Q: What is the target?

A: It is the reductase RutE from Pseudomonadota, paired here with a 92-residue minibinder.

Q: Here is the target sequence: MGPTSANCSPARIVFVRSAEGKEKLRPTLSSGNLQKTMQAPVTAIVAWDSAFYDRLPTLFPHGDARSWFTSSPQLAEETAFRNSSLQAAYLIFACRALGLDTGPMSGFDREKVDTAFFADNGWKSNLLVNIGYGDPGKLYGRLPRLSFDEACLLA

And here is the starting binder: GKKEAKKILKELYKKVKKIKSEKDLLDFAKLFNKLKPLLPGKEYFPKVLKIVQIFGKKRKGIVNPKDMDPELQREVFKTADNLIINGGIFDA

Where do they meet?

A: The site is largely hydrophobic. The target offers helical Y90, L91, A94, A97 and L98, strand residues F15, V42 and I131, and loops carrying R17, P41, G99 and L100. The binder covers them with helices 3 and 4 and nearby loops. All structures, and all verdicts on binding, are computed rather than measured. Each design is compared with the baseline, the best sequence so far.

Q: Is R59Y with I84M likely to strengthen binding?

A: No, the pair is predicted to weaken it. In the baseline, binder R59 on helix 3 hydrogen-bonds to the backbone of target G99, while I84 on helix 4 rests against target Y90 and L91. The variant cannot be placed reliably, so its contacts are unknown. Losing the arginine's hydrogen bond may matter, but either change could be responsible.

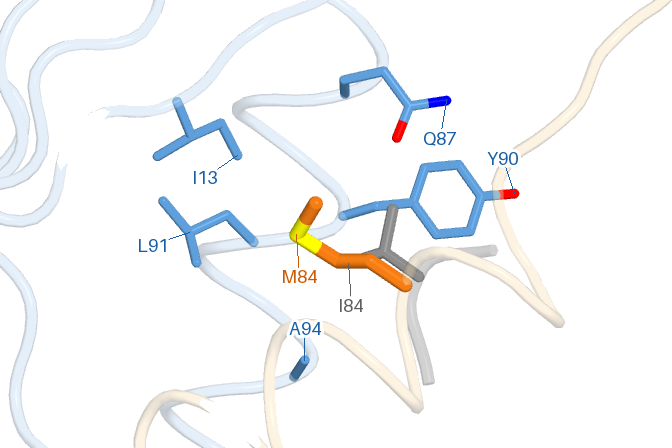
I84M is shown near target Y90, L91 and A94, with the old side chain gray, the new one orange and target residues blue. The close-ups each come from a single predicted structure, whose polar contacts are dashed; only those that persist from model to model count as bonds in the text.

Q: Is binding diminished in the G87L variant?

A: Yes, in the prediction. Binder G87 on helix 4 only grazes target Y90, and the leucine variant has no dependable pose. The position may lack room for a large side chain, though the contacts do not establish that.

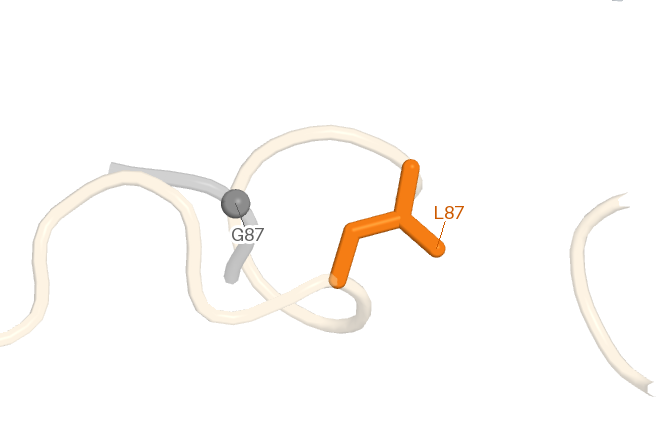
G87L is shown with no target residue close enough to be drawn.

Q: How does G56Q with I84Y compare with the baseline?

A: It probably underperforms. Binder G56 on helix 3 lies just within reach of target A97, L98 and G99, and I84 meets target Y90 and L91. Both changes add bulk and could crowd the target helix, but the new arrangement is uncertain and their effects cannot be separated.

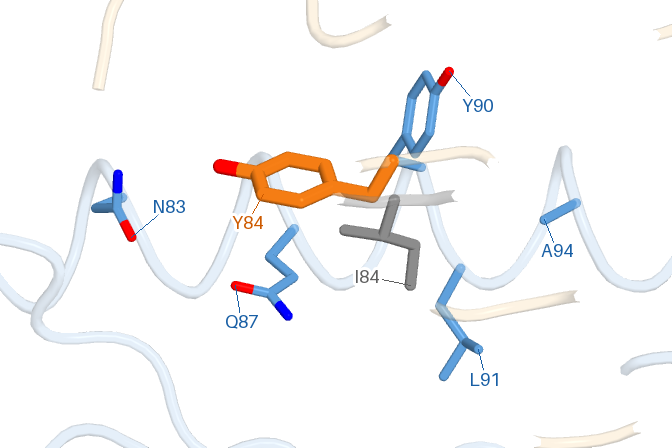
I84Y is shown with target Q87, Y90, L91 and A94.

Q: Does Q53M with F77M strengthen or weaken the complex?

A: It is predicted to do neither, so the baseline stays. Binder M53 on helix 3 touches target A97, as the glutamine does. On helix 4, M77 keeps the phenylalanine's contacts with target F15, V42 and I131. A long, flexible, nonpolar side chain seems able to replace the ring, at least in this pairing.

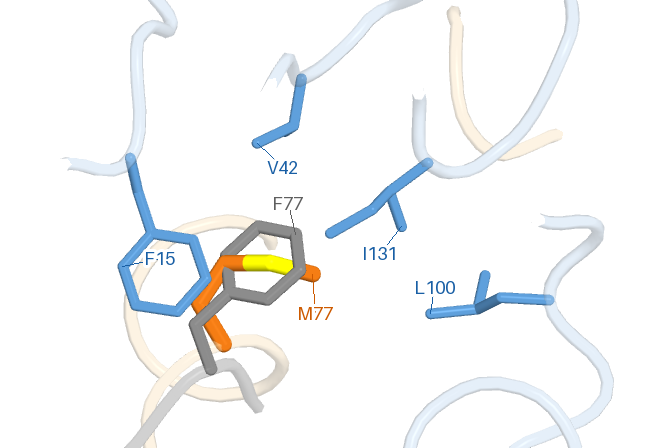
F77M is shown with target F15, V42, L100 and I131.

Q: Is F55L likely to improve binding?

A: No, weaker binding is expected. Binder F55 on helix 3 leans on target L98, and the variant gives no trustworthy placement. Leucine is also hydrophobic, which suggests that the ring's size or shape matters.

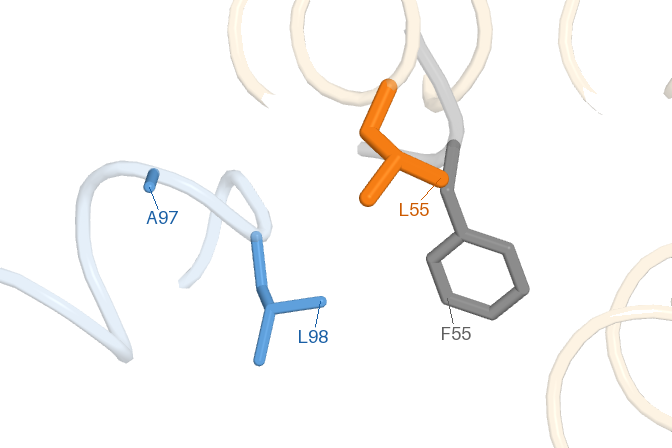
F55L, laid onto the baseline's pose, is shown with target A97 and L98.

Q: Does the P70Q variant lose any binding?

A: Yes, predicted binding is diminished. Binder P70 on helix 4 hydrogen-bonds through its backbone to target R17. Glutamine could do that too, so proline's rigidity may be what helps, but the variant's contacts are unresolved.

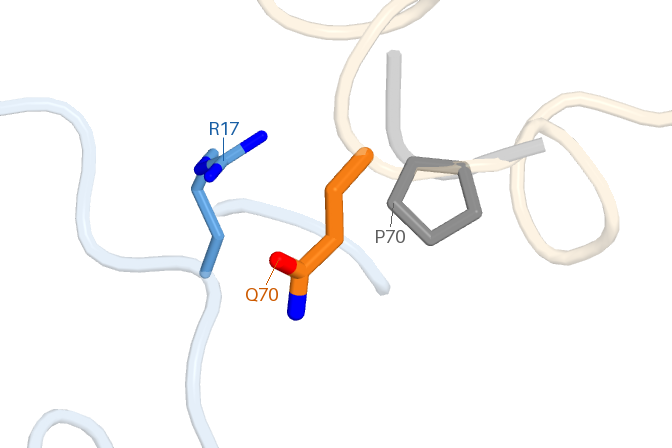
P70Q is shown with target R17.

Q: Evaluate F90L against the baseline.

A: It probably matches it, and is not kept. Binder F90, in a loop near the chain's end, contacts target T4, N83 and L86. The smaller leucine retains only target L86, so the ring's extra reach appears to add little.

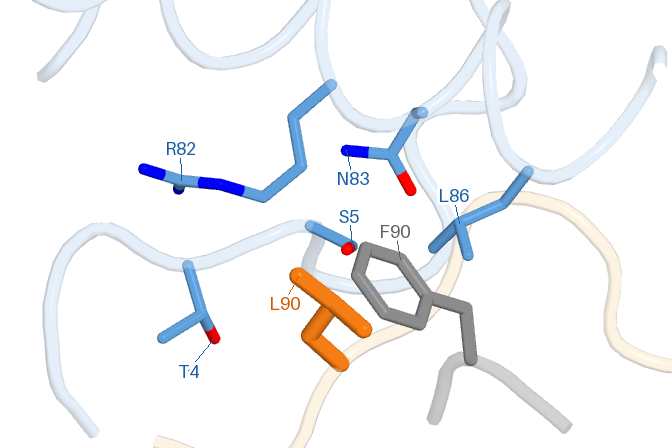
F90L is shown with target T4, S5, R82, N83 and L86.

Q: Do V52Y and I84F together strengthen or weaken the complex?

A: They weaken the modelled complex. Binder V52 on helix 3 fits against target A97 and L98, and I84 against target Y90 and L91. Aromatic rings may be too large to replace these compact, branched side chains. Without a credible pose or separate changes, neither can be singled out.

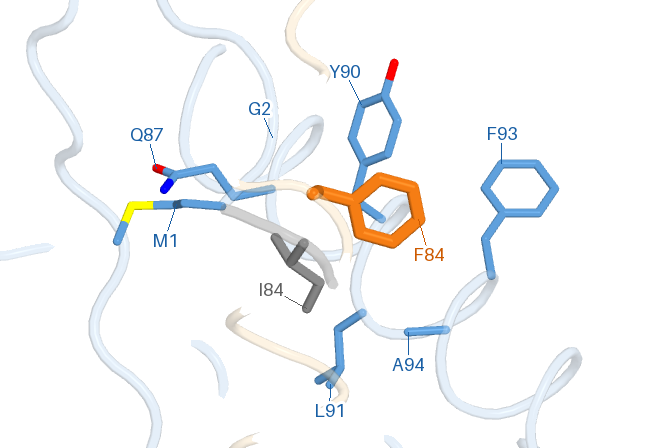
I84F is shown with target Y90, L91, F93 and A94.

Q: Is K60S likely to strengthen binding?

A: No, it is expected to weaken it. Binder K60 on helix 3 lies against target G99. Serine may be too short to reach that loop, and it favors helices less, but where the variant sits is unclear.

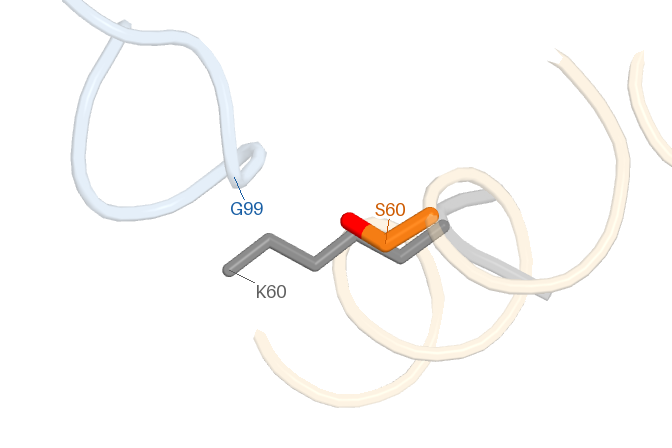
K60S is shown with target G99.

Q: Is binding diminished with P65L?

A: No, predicted binding is greatly enhanced, and this design becomes the baseline. Binder P65, in the loop between helices 3 and 4, touches target L100 and G132. Leucine instead reaches target P41, V42 and I131, plausibly covering more of the hydrophobic patch that binder F77 also uses. The gain comes even though binder K60 and Q73 stop packing against target G99 and R17, respectively.

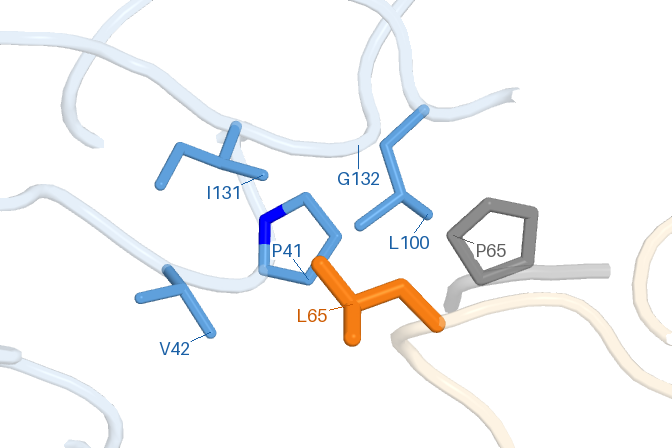
P65L is shown with target P41, V42, L100, I131 and G132.

Q: How does F77Y fare against this baseline?

A: It probably underperforms by a wide margin. Binder F77 sits among target F15, V42 and I131, while the tyrosine variant has no reliable bound position. A reasonable inference is that this nonpolar patch offers the added hydroxyl too little room or no hydrogen-bond partner.

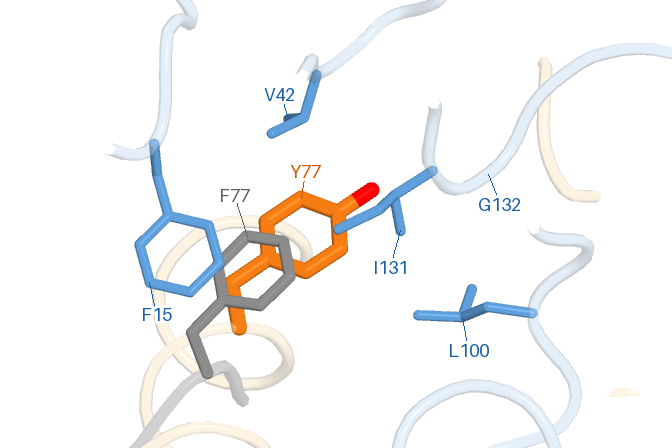
F77Y is shown with target F15, V42, L100 and I131.

Q: Does K36P with F90K strengthen or weaken the complex?

A: It strengthens the predicted complex, and both changes are carried forward. Binder loop position 36 makes no lasting target contact before or after. Binder F90 touches target P3 and Y90 in the baseline, whereas lysine finds no stable partner. Binder P70 also trades its hydrogen bond to target R17 for simple packing. These contacts do not explain the gain, and neither change can take the credit alone.

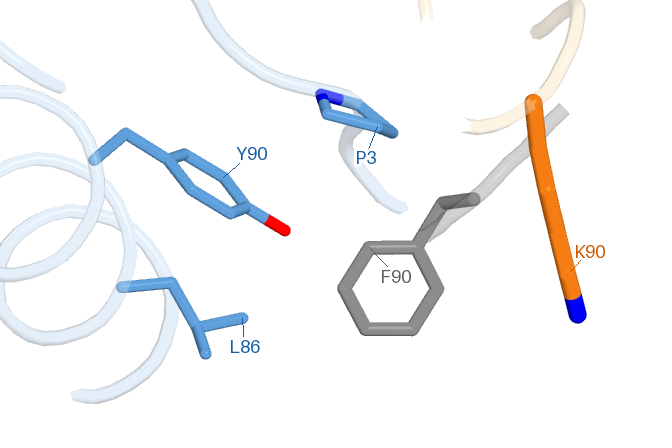
F90K is shown with target P3, L86 and Y90.

Q: Is Q73A with L83G likely to strengthen binding?

A: No, it is predicted to weaken it sharply. On helix 4, binder Q73 now hydrogen-bonds to target R17, and L83 covers target A94. The variant's pose is uncertain, but the changes remove both a polar group and a hydrophobic side chain, and glycine may also loosen the helix. Any of these could contribute.

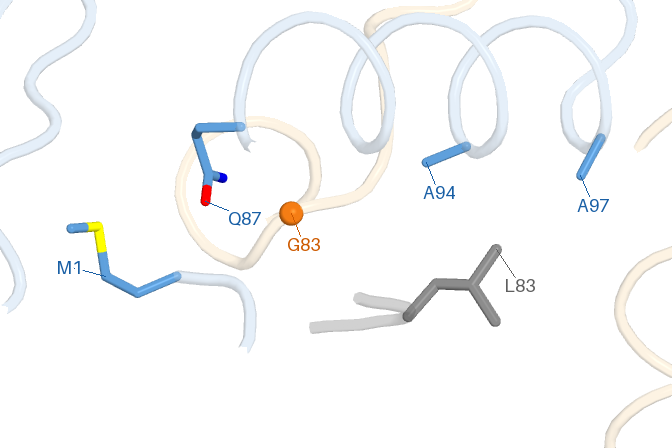
L83G, laid onto the baseline's pose, is shown with target Q87, A94 and A97.

Q: Is binding diminished in the I85T variant?

A: No, computed binding is enhanced, and T85 joins the baseline. Neither isoleucine nor the smaller, more polar threonine touches the target consistently from this helix 4 position. Elsewhere, binder P70 goes from packing against target R17 back to a backbone hydrogen bond, and binder K90 gains a hydrogen bond to target Q87. The benefit may therefore be indirect.

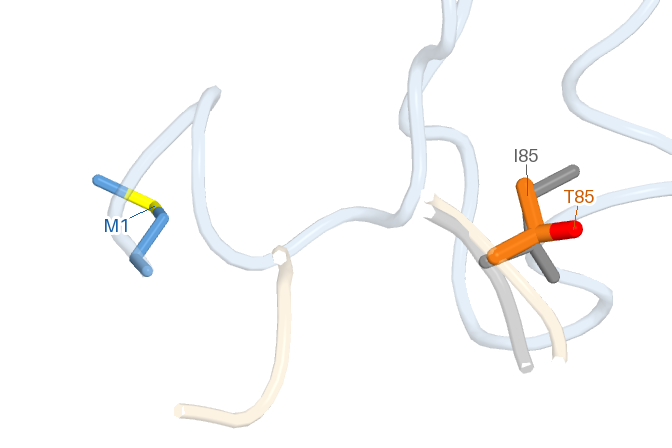
I85T is shown with target M1.

Q: Evaluate F77L with K90E against the baseline.

A: It probably falls far short. Binder L77 keeps target F15 and V42 but loses I131. Binder E90 gives up the lysine's hydrogen bond to target Q87 and its contact with target Y90. Binder T79 picks up target L98, while binder I89 loses target F93. Shorter reach at either changed position, or the reversed charge, could account for the drop.

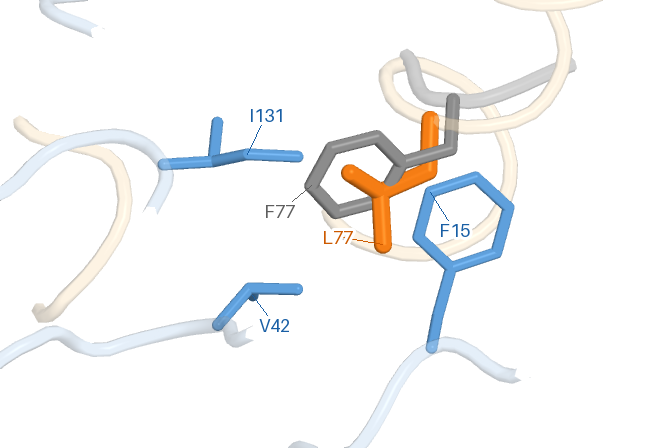
F77L is shown with target F15, V42 and I131.

Q: Does F55M strengthen or weaken the complex?

A: It is expected to weaken it greatly. The change removes the binder ring that meets target L98, and no convincing arrangement emerges. Since leucine also fares worse here, the position seems to need a broad, rigid side chain, whether for the interface or for the binder's own fold.

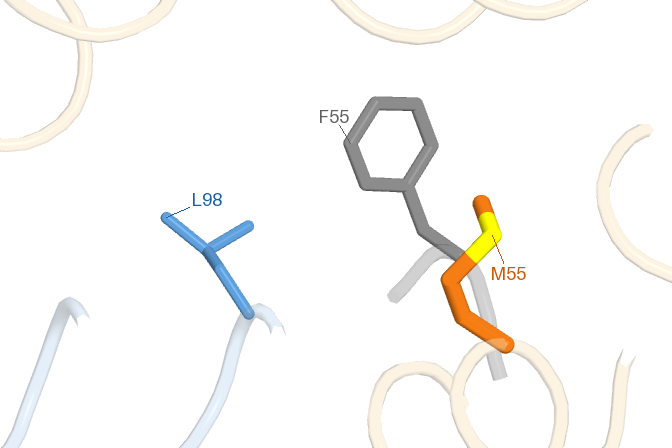
F55M, laid onto the baseline's pose, is shown with target L98.

Q: Is R74V likely to strengthen binding?

A: No, it is predicted to be neutral and is not kept. Binder position 74 on helix 4 only brushes target R17 with either side chain. Removing a positive charge near that arginine apparently matters little at such a marginal contact.

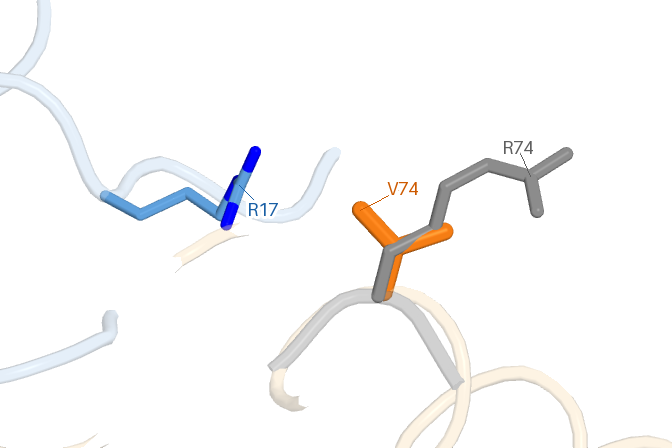
R74V is shown with target R17.

Q: Is binding diminished with I84M alone?

A: Yes, predicted binding falls steeply. Binder I84 contacts target Y90 and A94 in this baseline, whereas methionine contacts target Y90 and L91. Binder I89 loses target F93, and binder K90 loses both target Q87 and Y90. Isoleucine's compact, branched shape may help seat the following loop, which fits the poorer results of every design that replaces it.

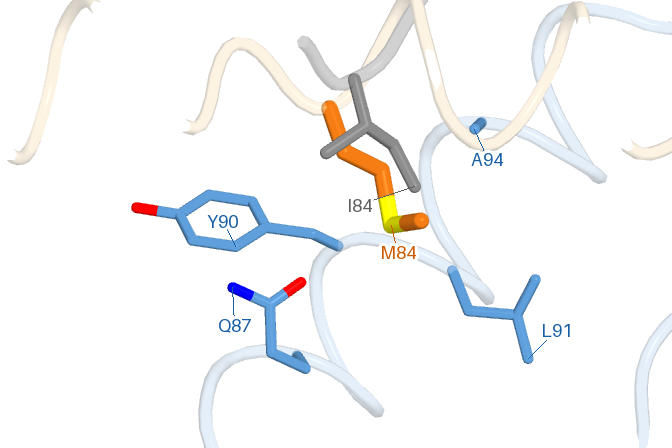
I84M is shown with target Q87, Y90, L91 and A94.

Q: Which design is best overall?

A: It carries K36P, P65L, I85T and F90K. It is predicted to bind far better than the start, and its interface is modelled with confidence. Its sequence is: GKKEAKKILKELYKKVKKIKSEKDLLDFAKLFNKLPPLLPGKEYFPKVLKIVQIFGKKRKGIVNLKDMDPELQREVFKTADNLITNGGIKDA

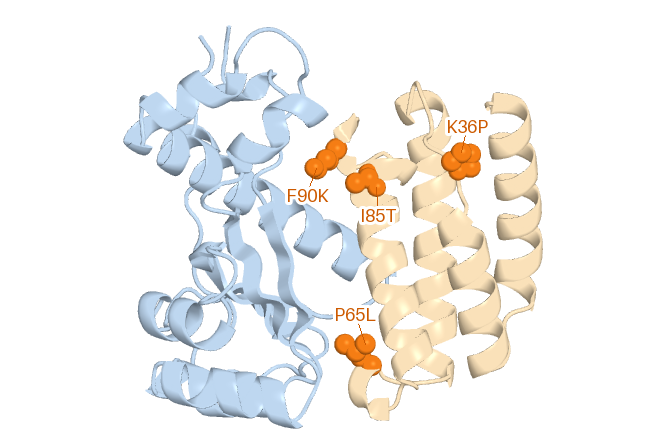
The whole final complex is shown with the target pale blue, the binder pale orange, and the side chains from K36P, P65L, I85T and F90K as orange spheres.

Q: What does this target want from a binder?

A: The predictions favor hydrophobic coverage around target V42 and I131, supplied by binder L65 and F77. Methionine appears tolerable at 77. Along the target helix, they favor closely fitted nonpolar side chains: binder V52 and aromatic F55 at target L98, binder L83 and branched I84 at target A94, and binder I89 at target Y90 and F93.

Hydrogen bonds border this core, from binder R59 to the backbone of target G99, from binder Q73 and the P70 backbone to target R17, and from binder K90 to target Q87. Their individual worth is not isolated. The predictions also favor keeping K60, P70 and T85 in the binder.

They argue against a hydroxyl on binder F77, losing the ring at 55, replacing I84, or putting leucine at 87. With less certainty, because the changes come in pairs, they also disfavor added bulk at binder 52 and 56, tyrosine at 59, shorter side chains at 73 and 83, leucine at 77 and a negative charge at 90.